The target was the ascorbate-specific PTS system EIIA component from Bacillota.

Target sequence: MITDLLGKYVQTAEKAEDWKEAIRMAASPLLEDGSIQASYIEAMIRNVEVNGPYIVIMPDVAMPHSRVEDGALKTAVSILKLKEGVSFPQDQVVHLIIALSANDNDTHLQLLSDMVDVFMDEDKMSSLLHANCVEDIRRILA

Starting minibinder: MRILRQKVREEETPYGILRVVIERLEDDDGVEFDRVTVTLRDSMLVLRKSEEIIALSIRKESGVSDEHARLMKDAFKEALKEI

A model of the two together, with the target as the first chain:
Amino acid sequence: MITDLLGKYVQTAEKAEDWKEAIRMAASPLLEDGSIQASYIEAMIRNVEVNGPYIVIMPDVAMPHSRVEDGALKTAVSILKLKEGVSFPQDQVVHLIIALSANDNDTHLQLLSDMVDVFMDEDKMSSLLHANCVEDIRRILA
Amino acid sequence: MRILRQKVREEETPYGILRVVIERLEDDDGVEFDRVTVTLRDSMLVLRKSEEIIALSIRKESGVSDEHARLMKDAFKEALKEI
Repeated sequence: MITDLLGKYVQTAEKAEDWKEAIRMAASPLLEDGSIQASYIEAMIRNVEVNGPYIVIMPDVAMPHSRVEDGALKTAVSILKLKEGVSFPQDQVVHLIIALSANDNDTHLQLLSDMVDVFMDEDKMSSLLHANCVEDIRRILA
Repeated sequence: MRILRQKVREEETPYGILRVVIERLEDDDGVEFDRVTVTLRDSMLVLRKSEEIIALSIRKESGVSDEHARLMKDAFKEALKEI
């Protein structure tokens, strides 16, 4: 169930220095638990540099991800909520960063599809964007 | 940009016309990709998938009811099975 993945790694911070650091901050729990390799974080950053901010999926929300072959070893999700927004390329301001990894490409597509359930829930998204502590974010996602 | 294949489905709903477009496209560099677009009223779900990236874009109008959102999500998930 996507809700179990969403609650495992939740962080808040005042700000990130830039969008690259925001991706690194959001992904760090996945690196620490072995769900991804360092190359996966590098790939996520490179993909934005090459393709623009395609991971900004809606106003205020970025969902960093890359290919399995770039270093995704386990299916996992990590959430970072910033109090001060960070600017992604093309002036895309983001307060909520959700890093995703999946252990195969079909699971990757399925995980993105399941996240649509979360993003289309207006009350949940409004609550997440206004939340300032881990406990509140976990309660919203439960 | 060139459309290699296109499938369009439309259904009337209480919220307007639910439109599903499933496409195989070729960009100006010759790179092929799939695109799924689901539209209902002013809300839109778009997924673009190539061998290199998967891009998701969501435009949601305010005040979308649970049923409006469900119709879009269900159509989107079904369409993704075709790419």

Every structure and every shift in binding we will discuss was predicted by computation, not measured.

## Design 1

The first mutant, Gln6Arg/Lys60Arg, was predicted to enhance affinity, and it became the parent, the design on which further changes were made. In a binder loop, Arg60 kept lysine's contacts with the target's Met120 and Glu122 and added a hydrogen bond to the backbone of Phe119. Position 6 had no lasting target contact, so arginine's longer reach at 60 was the likelier cause, though it was not tested alone.

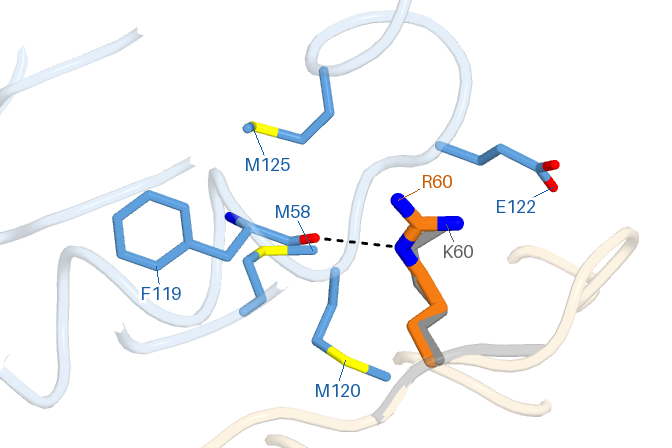
Lys60Arg near target Phe119, Met120 and Glu122, with the old side chain gray, the new one orange and the target's residues blue. The close-ups each come from a single predicted structure, whose polar contacts are dashed; some don't hold up in repeat predictions, and the text doesn't count them.

## Design 2

Once Glu51Asp/Ser62Lys/Ala69Asn was in the sequence, predicted affinity was essentially unchanged, and the parent stayed. On the binder's helix, Asn69 still touched target Met120 and also hydrogen-bonded to its backbone, while loop positions 51 and 62 remained peripheral. An extra hydrogen bond, then, did not guarantee a gain.

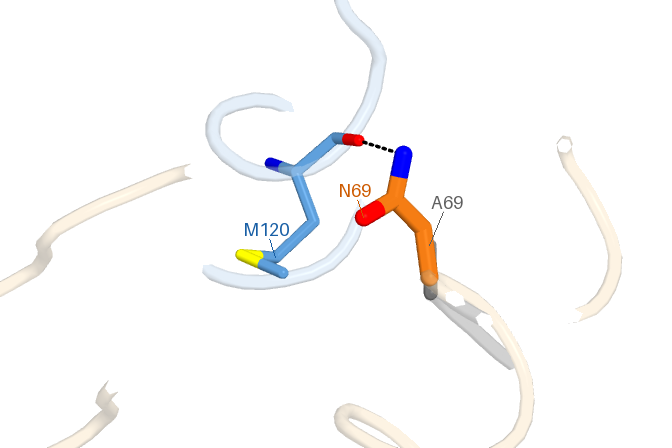
Ala69Asn beside target Met120.

## Design 3

The binder bearing Leu56Tyr/Ser57Tyr/Val64His fell far short of the parent in predicted binding. On the binder's fifth strand, Leu56 had rested against target Val116; tyrosine also reached Ile57, Met63 and Phe119 and hydrogen-bonded to the Leu112 backbone. Binder Tyr57 stayed peripheral, and the His64 backbone bonded to target Glu122. These richer contacts did not explain the loss.

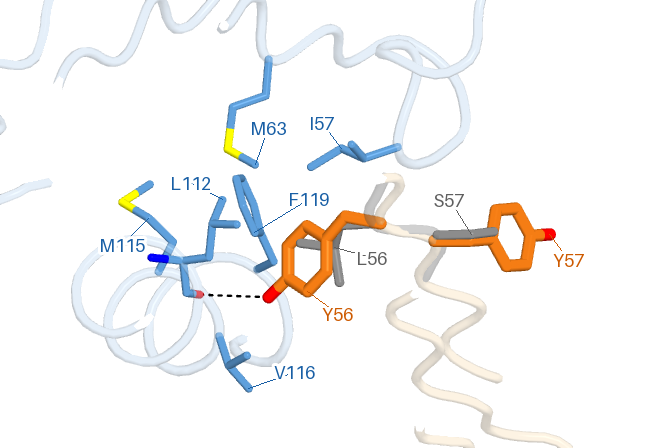
Leu56Tyr/Ser57Tyr with target Ile57, Met63, Leu112, Val116 and Phe119.

## Design 4

With Ile54Arg/Arg60Gln, the modelled hold on the target was neither tighter nor looser. Ile54, on the fifth strand, had touched target His108, Leu109 and Leu112; arginine gave up Leu109 but hydrogen-bonded to His108. Binder Gln60 lost target Glu122 and bonded to the backbone of Met120 instead of Phe119. Gains and losses may have cancelled.

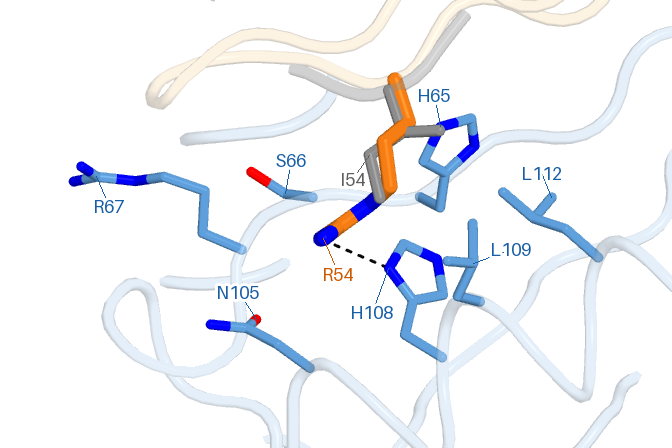
Ile54Arg among target His65, His108, Leu109 and Leu112.

## Design 5

For Lys49Ile/Ile54Ser/Ser62Asn, computed binding moved in neither direction. Binder Ser54 exchanged isoleucine's nonpolar contacts for hydrogen bonds to target His65 and His108, suggesting that those histidines could compensate a small polar residue. Binder position 49 still met target Leu109, and position 62 stayed at the margin.

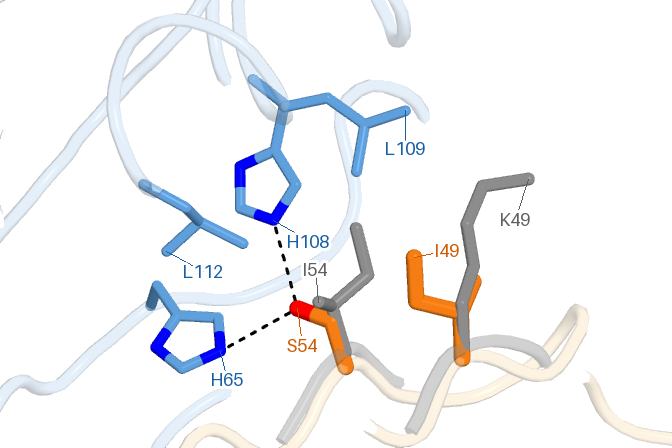
Lys49Ile/Ile54Ser with target His65, His108, Leu109 and Leu112.

## Design 6

The prediction classed Ile54Leu/Ala69Leu/Leu80Phe as strongly affinity-reducing. Both new leucines kept their predecessors' partners, and Phe80 settled against target Leu109 and Ser113, while binder Leu47 lost Leu109. Perhaps the added bulk at 69 and 80 made the helix harder to seat.

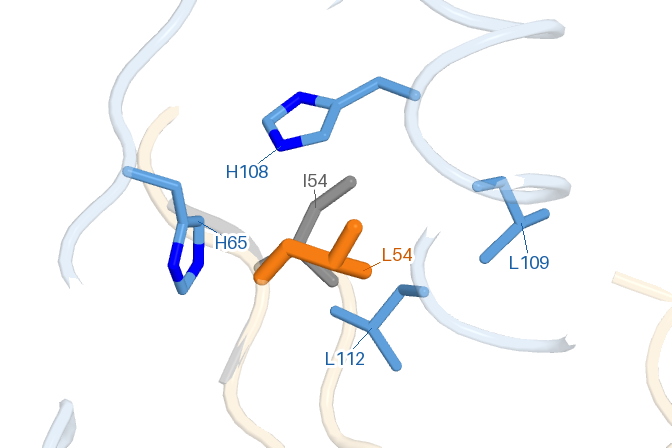
Ile54Leu beside target His65, His108, Leu109 and Leu112.

## Design 7

With Ile54Trp/Ala55Val/Ser57Phe in place, expected affinity was lower. Tryptophan kept isoleucine's contacts and extended to target Asn105, Val55 still met target Tyr54, and Phe57 only grazed target Ile57. Binder Leu80 replaced Leu47 against target Leu109, so the bulkier strand may have disturbed the fit.

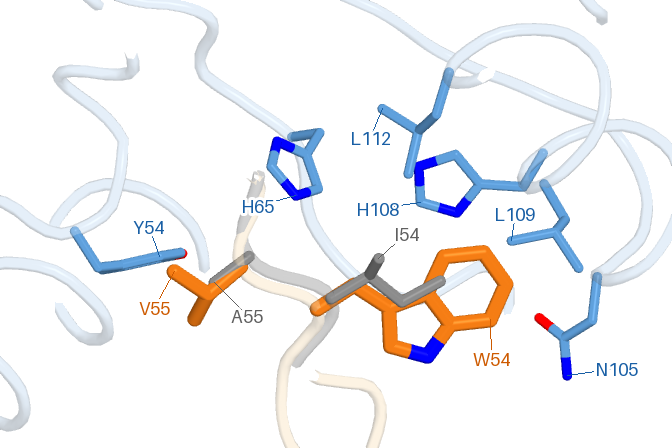
Ile54Trp/Ala55Val with target Tyr54, Asn105, His108 and Leu109.

## Design 8

The binder carrying Ile54Asn/Ile58Leu/Ala69Tyr was predicted to underperform the parent by a wide margin. Asn54 hydrogen-bonded to target His108 but let go of Leu109 and Leu112. Leu58 kept its backbone bond to target Ile57 and added contact with Met58, and Tyr69 stayed against target Met120. Since Ser54 had shed nonpolar contacts without a net cost, suspicion fell more on positions 58 and 69.

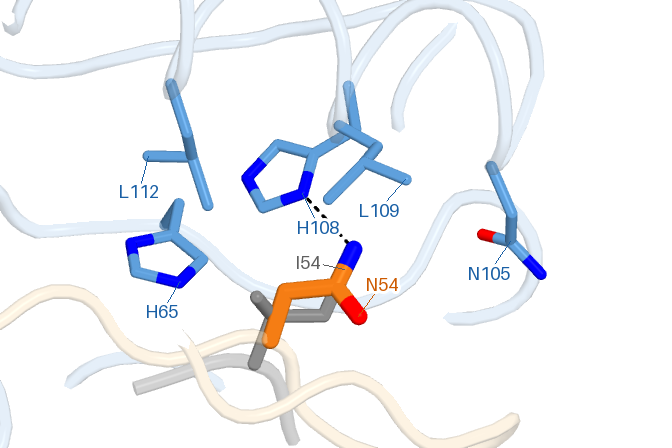
Ile54Asn among target His65, His108, Leu109 and Leu112.

## Design 9

Ile53Asn/Leu56Met/Ser62Tyr loosened the binder's modelled hold. Met56 spread from target Val116 to Ile57, Leu112 and Phe119, and Tyr62 remained peripheral. But where the binder's loop residue Ile53 had leaned on target Asn51 and Tyr54, asparagine hardly reached them. Losing that nonpolar cover plausibly outweighed the additions.

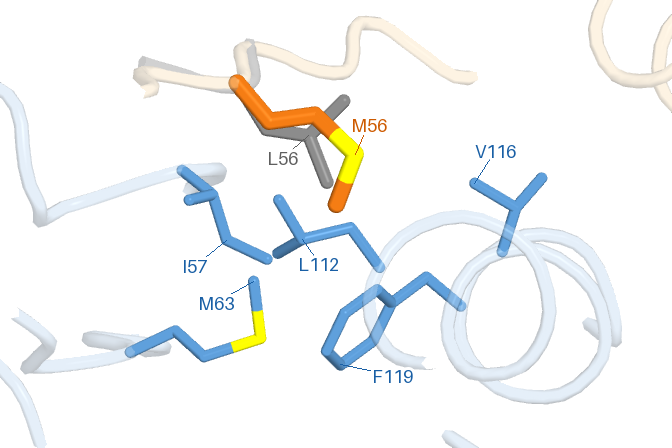
Leu56Met with target Ile57, Leu112, Val116 and Phe119.

## Design 10

Ile54Leu/Ile58Trp sent predicted binding sharply downward. Binder Ile58 had paired backbone to backbone with target Ile57 and nestled against Phe119; tryptophan lost both and met Met120 instead. Leu54 lost target His108 and Leu109, and binder Leu56 lost Val116. The large ring probably displaced the strand, and a new salt bridge from Arg60 to target Glu122 did not rescue the design.

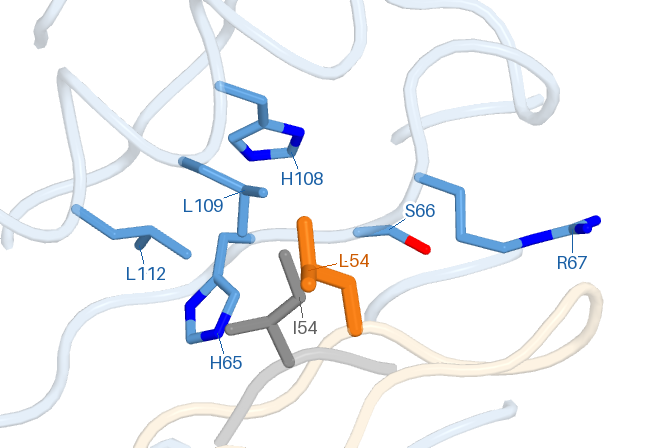
Ile54Leu near target His65, His108, Leu109 and Leu112.

## Design 11

The mutant Lys49Glu/Ala55Ile was computed to reduce affinity. Its contacts offered no explanation: binder position 49 still met target Leu109, and 55 still met target Tyr54. Either the charge reversal or a branched side chain in alanine's place could have been responsible.

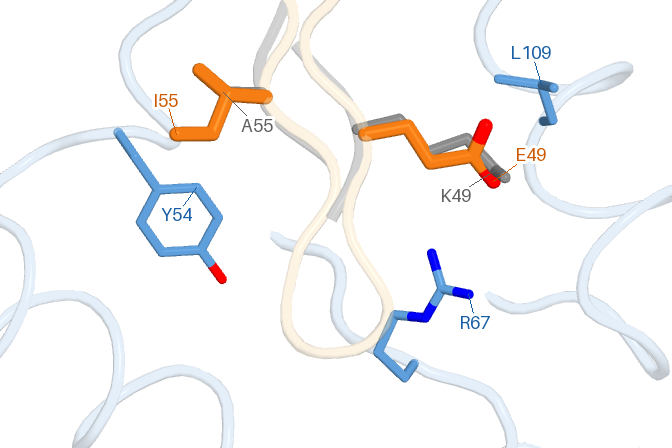
Lys49Glu/Ala55Ile with target Tyr54, Arg67 and Leu109.

## Design 12

Once Lys49Ile/Ile53Phe was introduced, predicted affinity dropped. Phe53 made no lasting target contact, abandoning Asn51 and Tyr54. Ile49 kept target Leu109, although binder Leu47 and Ile54 lost it. Ile49 had already appeared in a neutral design, so a poorly fitting ring at 53 seemed the likelier cause.

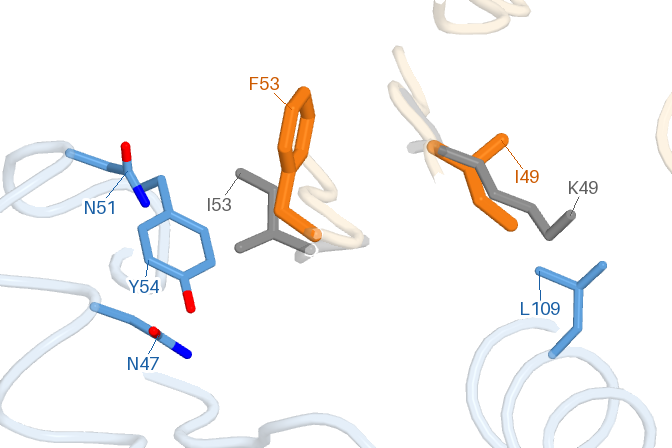
Lys49Ile/Ile53Phe with target Asn51, Tyr54 and Leu109.

## Design 13

The binder with Ile54Val/Arg60His/Met72Tyr trailed the parent in computed binding. The shorter Val54 no longer reached target Leu109, and His60 lost both target Glu122 and the hydrogen bond to Phe119. On the helix, Tyr72 engaged target Met120 as Ala69 released it, which apparently did not offset those losses.

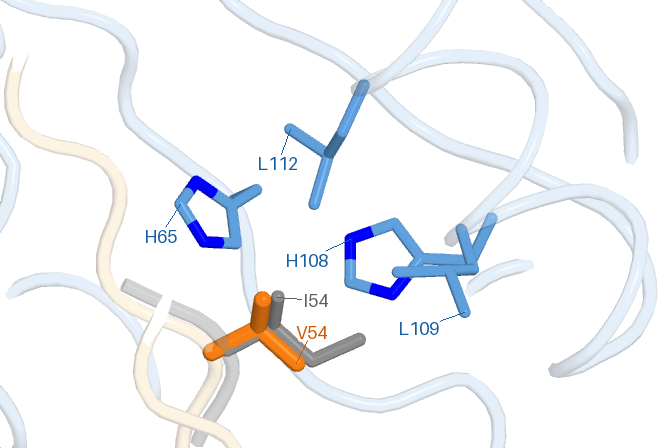
Ile54Val beside target His108, Leu109 and Leu112.

## Design 14

Glu51Tyr/Arg60Val left the predicted grip about as it was. Val60 kept only target Met120, while Tyr51 lay against target Arg67 and hydrogen-bonded to it, where glutamate had scarcely made contact. A gain at one loop position may have paid for a loss at the other.

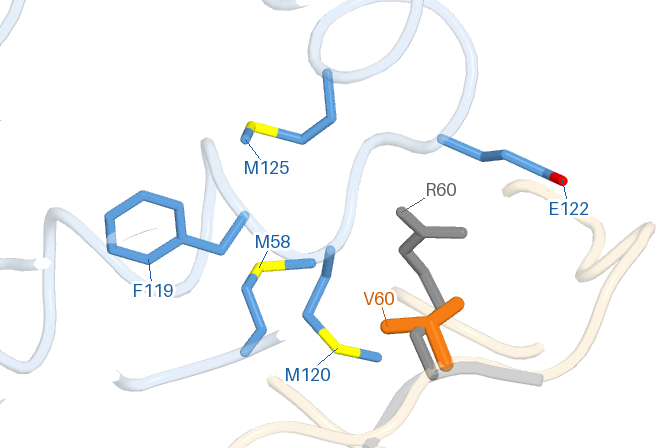
Arg60Val near target Phe119, Met120 and Glu122.

## Design 15

For Ile53Tyr/Ala55Ile/Arg60Tyr, the direction of modelled binding was steeply down. Tyr53, like phenylalanine before it, lost target Asn51 and Tyr54, although Ile55 still touched the latter. Tyr60 met target Met58 and Glu122 but gave up Met120 and the bond to Phe119. Several penalties probably added up.

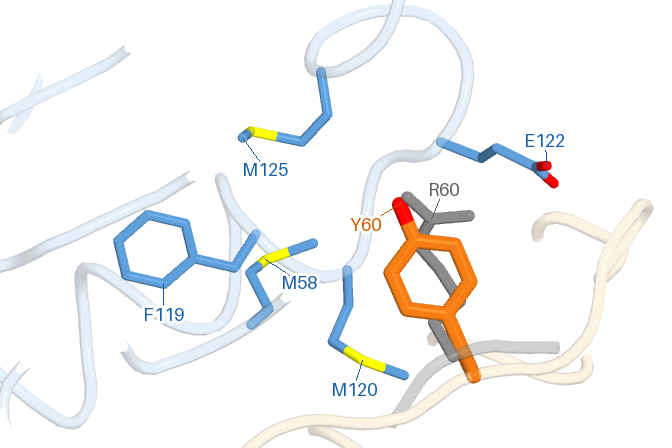
Arg60Tyr with target Met58, Phe119, Met120 and Glu122.

## Design 16

Ser57Val/Ile58Phe came out of the prediction as greatly affinity-reducing. Val57 remained marginal, while Phe58 kept the backbone bond to target Ile57 and touched Met58 and Met120 as well as Phe119. Nearby, however, binder Leu45 lost target Met120 and binder Leu56 lost target Val116. The ring seemed to gain room at its neighbours' expense.

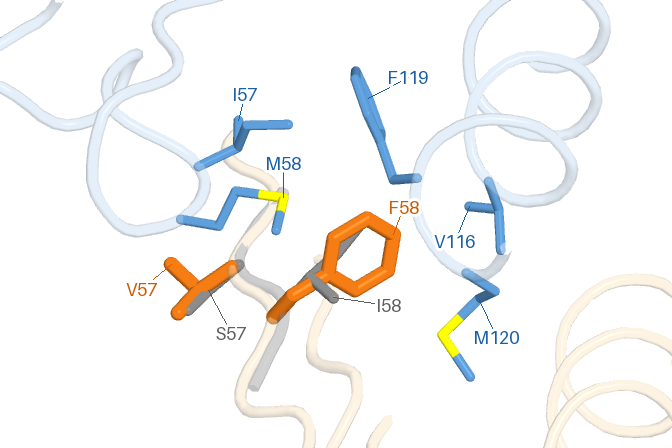
Ser57Val/Ile58Phe among target Ile57, Met58, Phe119 and Met120.

## Design 17

With Ile54Phe/Leu56Trp in the sequence, expected affinity stayed about level. Phe54 traded target His108 and Leu109 for side-chain contact with His65 and Leu100. Trp56 reached beyond target Val116 to Ile57, Met63, Leu112, Met115 and Phe119. This largely hydrophobic patch apparently had room for the pair of rings, but filling it brought no net benefit.

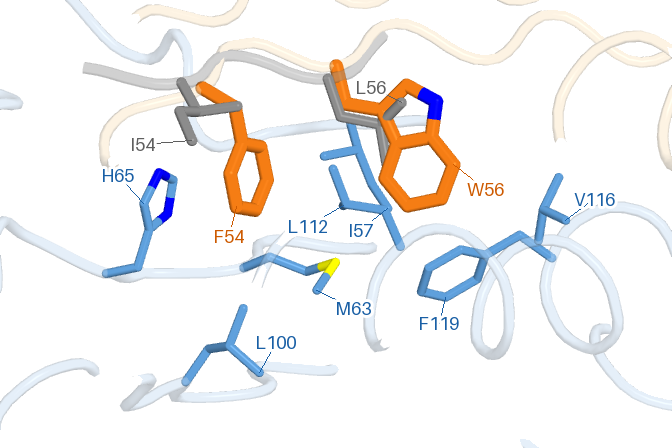
Ile54Phe/Leu56Trp with target Met63, His65, Leu100, Val116 and Phe119.

## Design 18

The binder bearing Ser62Lys/Ala69Asn/Lys73Ile outperformed the parent in predicted binding and replaced it. Lys62 stayed peripheral, and Asn69 again bonded to the backbone of target Met120. Ile73 kept lysine's contacts with target Asp117 and Met120, while binder Arg70 gained a salt bridge to Asp117 and binder Met72 met Met120.

Recall that Lys62 and Asn69 had been neutral alongside Glu51Asp. That pointed toward Ile73, whose nonpolar side chain may have suited the methionine better, although the absence of Asp51 could also have mattered.

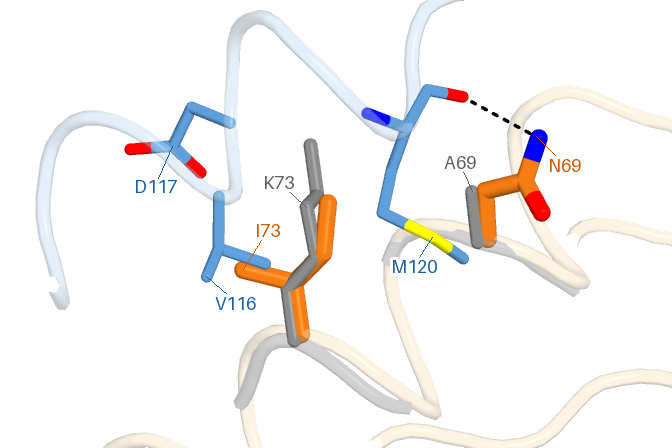
Ala69Asn/Lys73Ile with target Val116, Asp117 and Met120.

## Design 19

Lys77Tyr/Leu80Phe made the modelled hold looser than the new parent's. Binder Lys77 had formed a salt bridge with target Asp117; tyrosine lost it and touched Ser113. Phe80 met target Leu109 and Ser113, and binder Leu47 again lost Leu109. The missing charge pair, the added bulk or both could have been to blame.

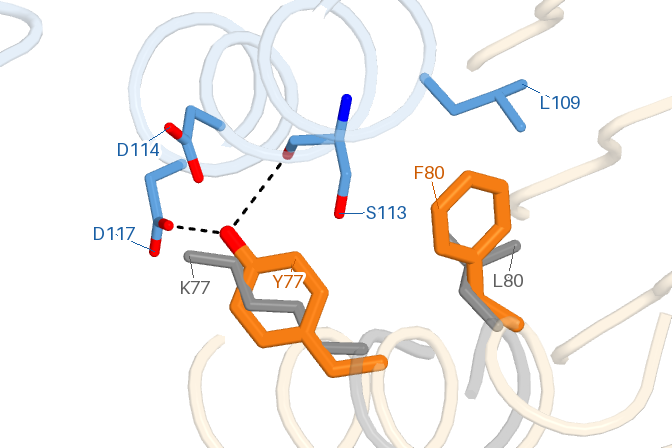
Lys77Tyr/Leu80Phe with target Leu109, Ser113 and Asp117.

## What the target wanted

The best overall was design 18, which carried Gln6Arg/Lys60Arg/Ser62Lys/Ala69Asn/Lys73Ile. It was predicted to bind far better than the start, with a confidently modelled interface.

Final sequence: MRILRRKVREEETPYGILRVVIERLEDDDGVEFDRVTVTLRDSMLVLRKSEEIIALSIRREKGVSDEHNRLMIDAFKEALKEI

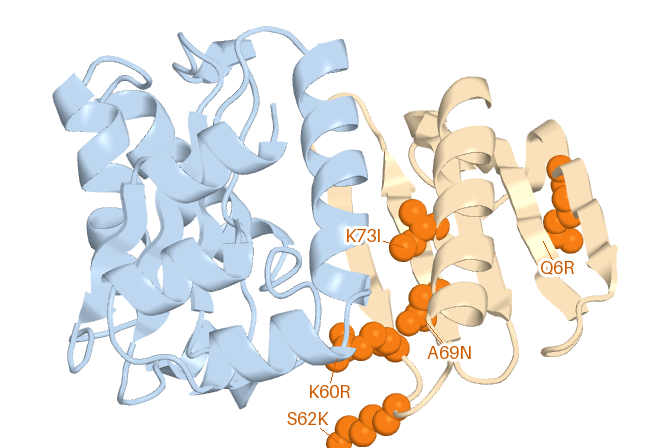
The final complex, with the target pale blue, the binder pale orange and side chains that differ from the start as orange spheres.

So what should you take away? The predictions favored a binder strand anchored by backbone hydrogen bonds, from position 54 to target His65 and from 58 to target Ile57. They favored isoleucine at 58 against target Phe119, and Ile53 with a small Ala55 against target Tyr54. Binder Ile54 and Leu56 sufficed for the hydrophobic surface around target Leu109, Leu112 and Val116, supported by binder Leu45, Leu47 and Phe76, though 54 also took polar or aromatic residues in neutral designs.

Around target Met120, they favored nonpolar contact from binder Met72 and Ile73, with Arg60 and Asn69 hydrogen-bonding to the target's backbone. Positive charges at binder positions 70 and 77 paired with target Asp117.

They disfavored designs with aromatic rings at 53, 58 or 80, branched residues at 55, bulky ones at 69, or no lysine at 77. Because changes always came in groups, each of these warnings was an inference. Throughout, extra contacts alone were a poor guide to predicted affinity.